Q: The target is a DUF4283 domain-containing protein from the walnut family, Juglandaceae, possibly just one domain of it.

Its sequence: MAQVWRLEGWVRFKELGDHQFLIEFQFLIDKNKVLSGRPWFFDRKLLTVQEVDDSDVLNSIQFKFEPFWVQLHNLPLAAMSEELGIQFGATLGHIIKVDADSDGSAWGRCLRVRVAIDIHKPLLRGRWLNFNGHHYWISFKY

The starting 63-residue minibinder: QSRILARALPPDSPMQRSLDAYSPESEARAKERSRAIEEESAKKGKPGIDPEPDSLLDIDLDQ

The predicted pose of the binder on its target:
């Protein structure tokens, strides 16, 4: 894990049982790199990650959301926009951002949305879009 | 010092089962299960994203 993260400083792991780990970083920039790069996987299992501070009681911490980059595939080009990304993201969870240019336009094979998703729910495979009189199956990749 | 808490998602959780079960076949089943909602939206002629299907858990329980 530490080598995959390409950290600037040291990192310490403490196993807490129940598949939980407390992780300590030498540098804040390394912690922020790990947080911004979520989701992470270990042994093919999703690793849910959240910040803790000195006021927390570890046993009271609950994991509820994990941020994902969601790729929206099969969008017609006219629908590739920040606005539609917000609409799709809202059906998935709490929107963090849409990968779009400053004018709200997006270019590419898919549209990317950063969404905090409830970890207690299944991941959706896609949704139907009704756009300009046509119906498109929009496939979600996580 | 800067710290995070991490937990591996249980293998039987709905999200982990969704991740484990992904395949073109599971997506095709999800598409089929959502067809009735798509047909209802088409009759109304409303542009936009169709409502979430009632049977989301069926997407994850491919067995």

Where is the site?

A: Mostly along the target's strands and the loop around its P122. The binder meets it with an opening strand, two helices and a long trailing loop. All structures and effects here come from computed interfaces, not measurements.

Q: Each round alters the parent, the best binder so far. Is M15R expected to enhance or reduce affinity?

A: It is expected to reduce it greatly. M15, in the first helix, nestles among target F68, I117, I119 and L123. With arginine, the binder cannot be reliably placed, probably because this hydrophobic patch cannot accommodate a charge.

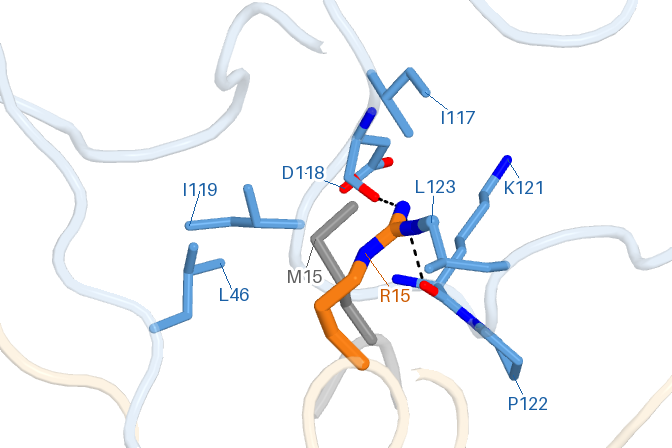
M15R near target I117, I119 and L123, with the old side chain gray, the new one orange and target residues blue. Dashes in these pictures mark polar contacts in a single prediction; the text goes by what most predictions agree on, which may be fewer bonds.

Q: After L9K, is the binder predicted to attach better?

A: No, about as before. L9, just past the strand, pairs its backbone with target L46 and touches L46, T48 and I119. Lysine leans on target H19 instead, and contacts shift elsewhere, perhaps balancing out.

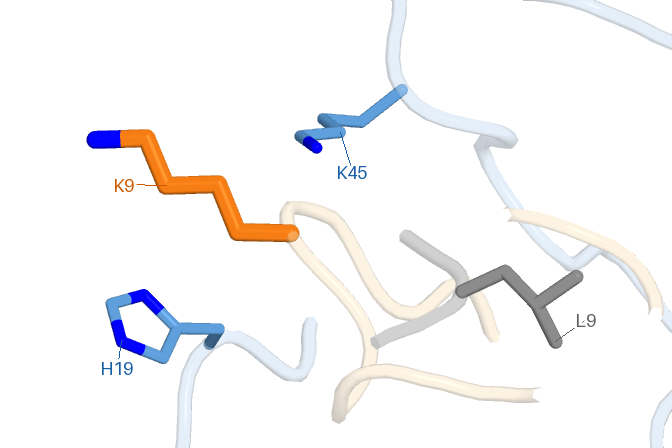
L9K near target H19 and K45, with the old binder overlaid on the new pose.

Q: Would the binder bind better or worse after K31E?

A: Worse, by prediction. Binder K31, in the second helix, lies against target W128 and W137. Glutamate trades that packing for a hydrogen bond to W137, while binder E27 loses its bonds to target W137 and S139. Two acids a turn apart may repel.

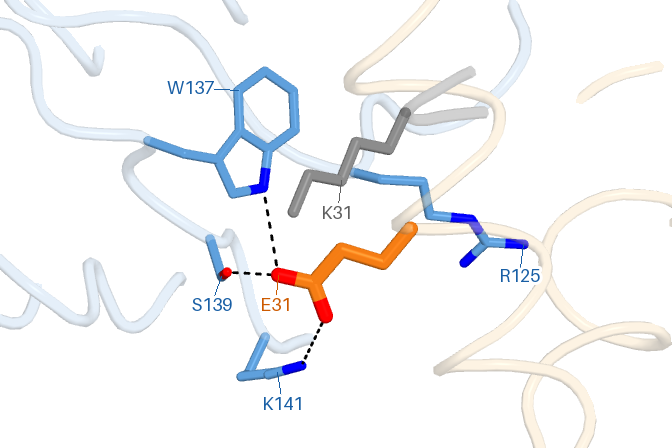
K31E near target R125, W137 and S139, with the old binder overlaid on the new pose.

Q: Is L9F expected to be affinity-enhancing or affinity-reducing?

A: Expected to be reducing. Phenylalanine keeps leucine's backbone bond and its packing against target L46, T48 and I119, so the contacts don't explain the decline.

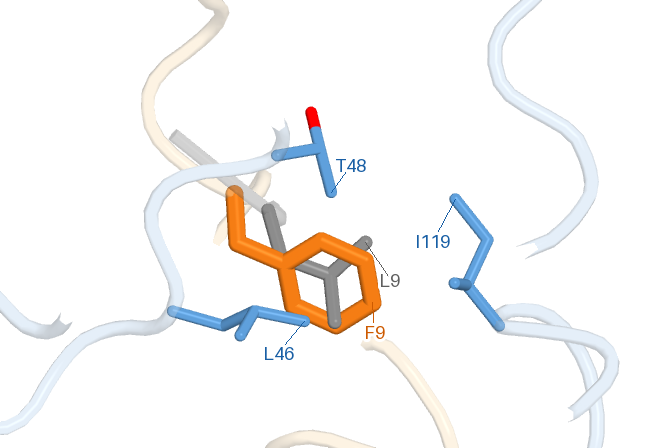
L9F beside target L46, T48 and I119.

Q: Does the modelled binder attach better after K31R?

A: No, much as before. Arginine still rests on target W128 and W137, suggesting it substitutes well for lysine. A hydrogen bond to W128 appears, while one between binder P51 and target R127 disappears.

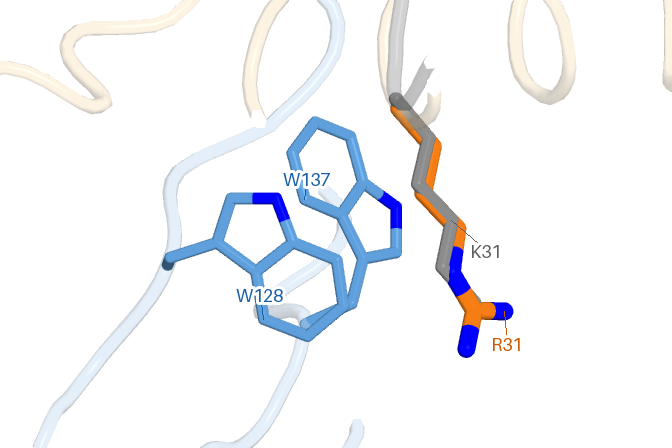
K31R beside target W128 and W137.

Q: Would predicted binding be better or worse after L56Y?

A: Neither, it should be similar. L56, in the trailing loop, only grazes target P122. Tyrosine reaches target L124, with no evident benefit.

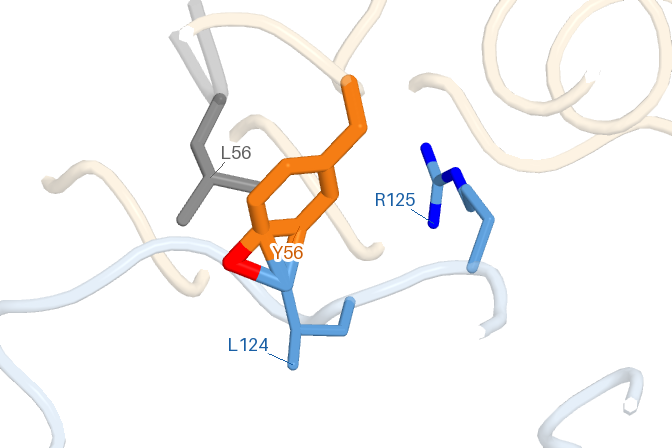
L56Y near target L124 and R125, with the old binder overlaid on the new pose.

Q: Is K31I expected to raise or lower affinity?

A: Expected to do neither. Isoleucine preserves the contacts with target W128 and W137, so a positive charge seems unnecessary here.

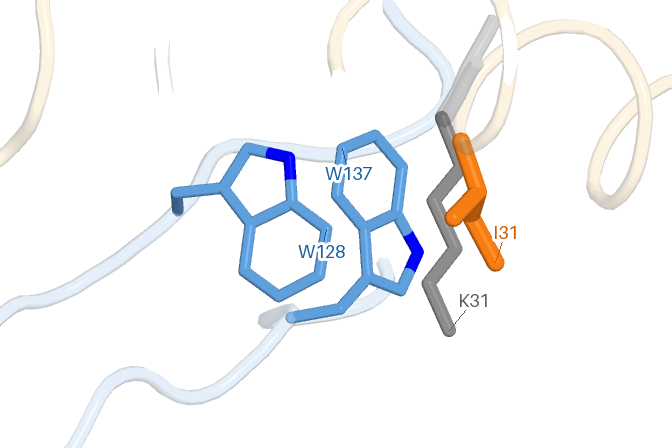
K31I beside target W128 and W137.

Q: After L56N, is attachment predicted to improve?

A: No, it stays about level. The glancing touch on target P122 gives way to no lasting contact. With both tyrosine and asparagine tolerated, this position probably contributes little.

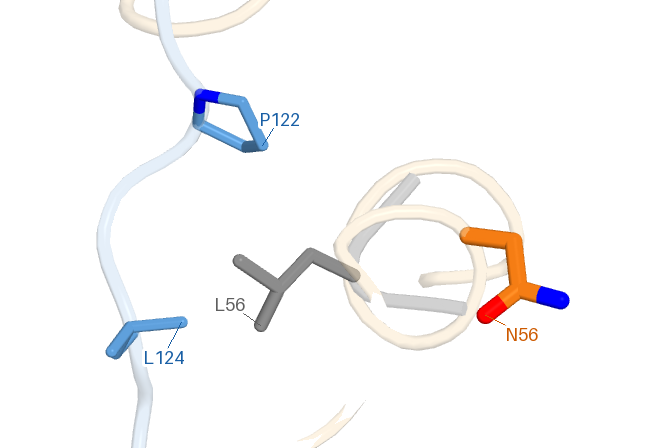
L56N near target P122 and L124.

Q: Would the binder bind better or worse after P14D?

A: Neither, the prediction is similar. P14, in the first helix, touches target H120, K121 and P122. Aspartate keeps only P122, though new contacts elsewhere, such as binder L19 against target L46, may compensate.

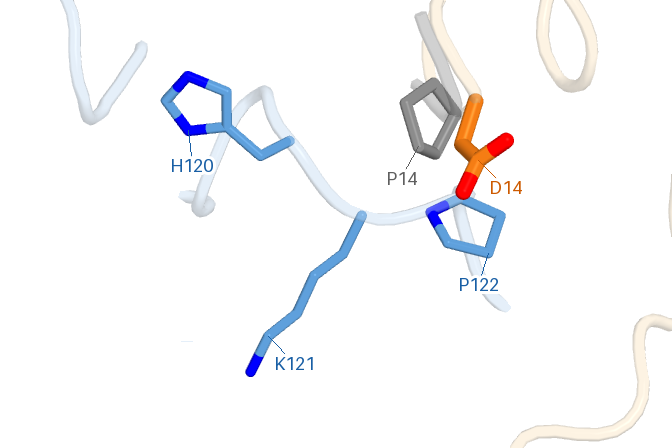
P14D beside target H120, K121 and P122.

Q: Is E27W expected to enhance or reduce affinity?

A: A large reduction is expected. E27, in the second helix, lies against target R125 and W137, hydrogen-bonds to W137 and S139, and forms a salt bridge with K141. Tryptophan leaves no dependable bound arrangement, presumably because a bulky, neutral ring cannot sustain that polar network.

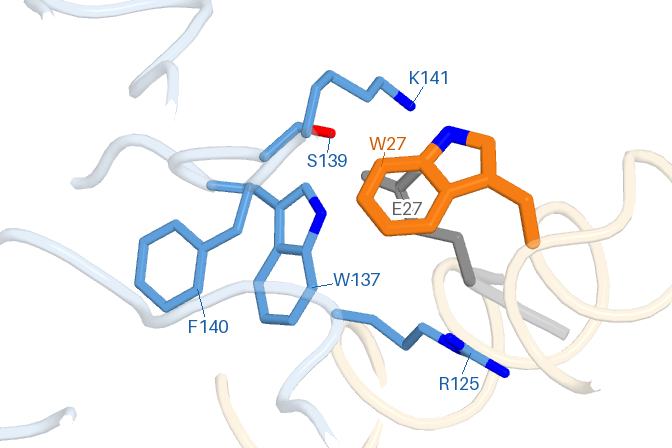
E27W near target R125, W137, S139 and K141, with the variant overlaid on the earlier pose.

Q: After D50V, does the binder attach better?

A: Yes, it is predicted to, and this becomes the parent. Both residues at this loop position make backbone hydrogen bonds with target R127 and W128, but valine may suit the adjoining W128 ring better than a charge does. Binder E38 and S41 also gain hydrogen bonds to target H135 and N130 respectively, although binder P51 loses its bond to R127.

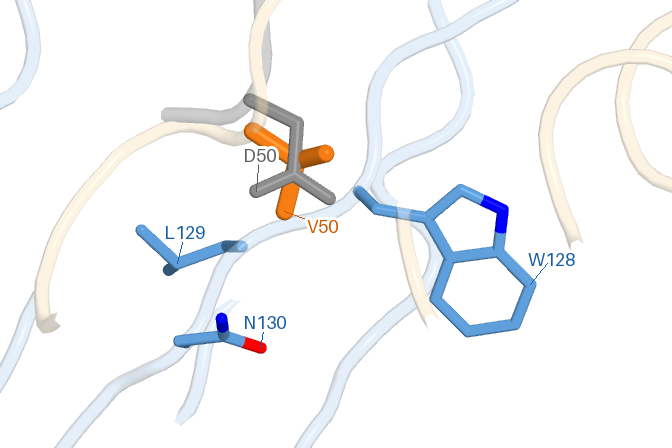
D50V beside target W128, L129 and N130.

Q: Would this new parent bind better or worse after K31E?

A: Worse again, by prediction. This time glutamate retains contact with target W128 and W137, but binder E27 loses its packing against target R125 and W137 and its hydrogen bond to W137. Disturbance of E27 is common to both rounds, making it the likelier cause.

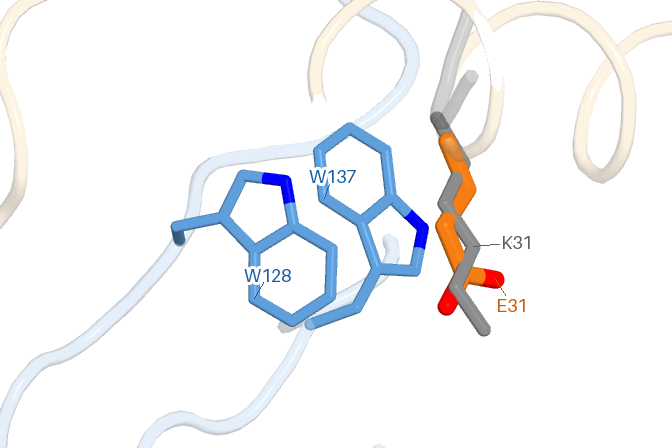
K31E beside target W128 and W137.

Q: Is Q63L expected to strengthen or weaken binding?

A: Expected to do neither. The binder's terminal residue has no persistent contact with the target as either glutamine or leucine.

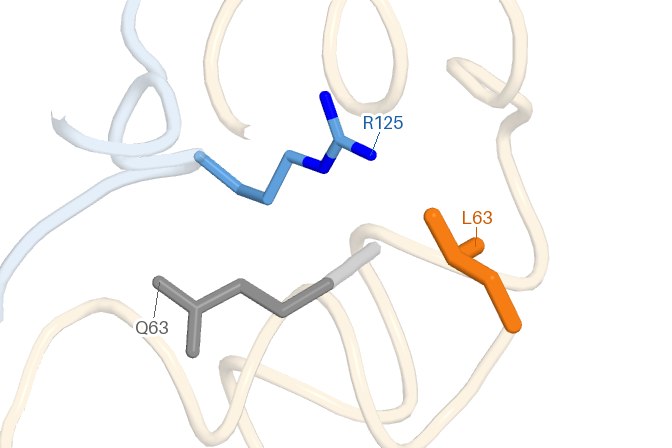
Q63L with target R125, the old binder overlaid on the new pose.

Q: Does modelled attachment improve after D62Q?

A: No, it is about as before. Binder D62 forms a salt bridge with target R125, whereas glutamine holds on to nothing. An ion pair so near the chain's end is apparently dispensable.

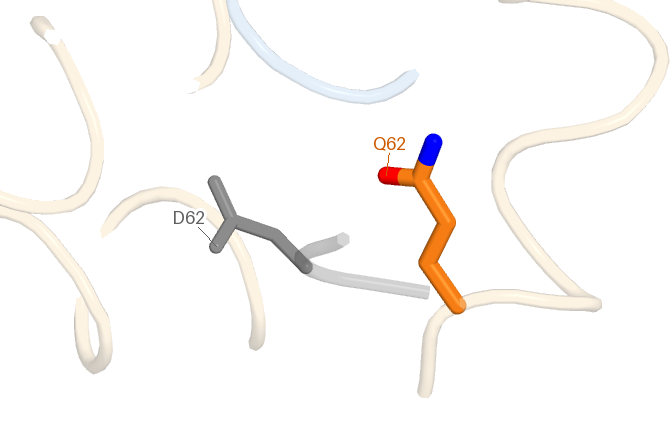
D62Q, with the old binder overlaid on the new pose and no target residue close enough to draw.

Q: Would the binder bind better or worse after E38A?

A: Better, by prediction, and the substitution joins the parent. E38, in the second helix, touches target W128 and H135 and hydrogen-bonds to H135. Alanine keeps only W128, so contacts alone don't explain the gain. It may stabilize the helix or avoid the cost of partly burying a charge.

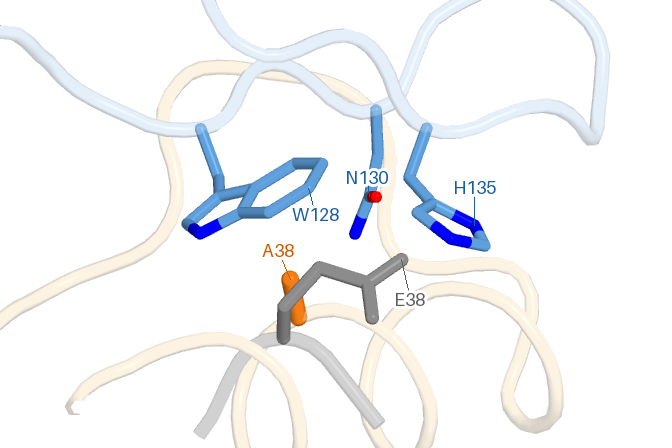
E38A beside target W128, N130 and H135.

Q: Is E52V expected to be affinity-enhancing or affinity-reducing?

A: Expected to be enhancing, so it is carried forward. Binder E52 rests against target R127, whereas valine bonds to it through the backbone. Binder A42 and D54 gain contacts with target H135 and L124 respectively, while binder I49 loses those with target T91 and R127. Branched valine may steer the loop into a more favorable shape.

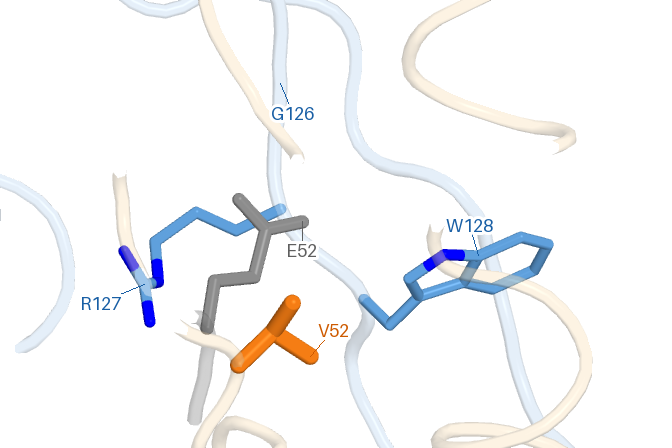
E52V beside target G126, R127 and W128.

Q: After D58V, is the binder predicted to attach better?

A: No, about as before. Binder D58, in the trailing loop, touches target P122, and valine adds L124. Binder A30 and L61 lose contact with target R125 and P122 respectively, perhaps cancelling any gain.

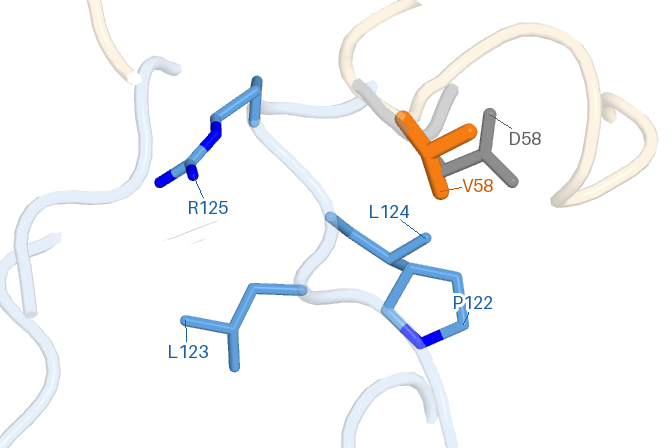
D58V near target P122, L124 and R125.

Q: Which design comes out best overall?

A: The one carrying E38A/D50V/E52V, predicted to bind far better than the start, with a confidently modelled interface.

Its sequence: QSRILARALPPDSPMQRSLDAYSPESEARAKERSRAIAEESAKKGKPGIVPVPDSLLDIDLDQ

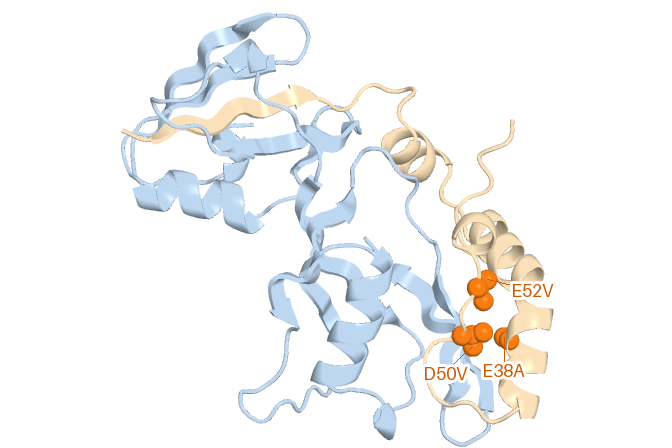
The final complex, with the target pale blue, the binder pale orange and side chains that differ from the start as orange spheres.

Q: What does this target want from a binder?

A: The predictions favor hydrophobic M15 against target F68, I117, I119 and L123, and acidic E27 facing target W137, S139 and K141, though each rests on one drastic substitution. The binder's opening strand also carries the modelled interface, through backbone pairing and nonpolar I4 and L5, but no round probes it.

Near target R127 and W128, they favor compact nonpolar residues over acids: alanine at binder position 38, and valine at 50 and 52. Binder position 31 accepts lysine, arginine or isoleucine against the tryptophans, while 14, 56, 58, 62 and 63 tolerate the substitutions tried. The predictions weigh against phenylalanine at 9, glutamate at 31 and, most strongly, arginine at 15 and tryptophan at 27.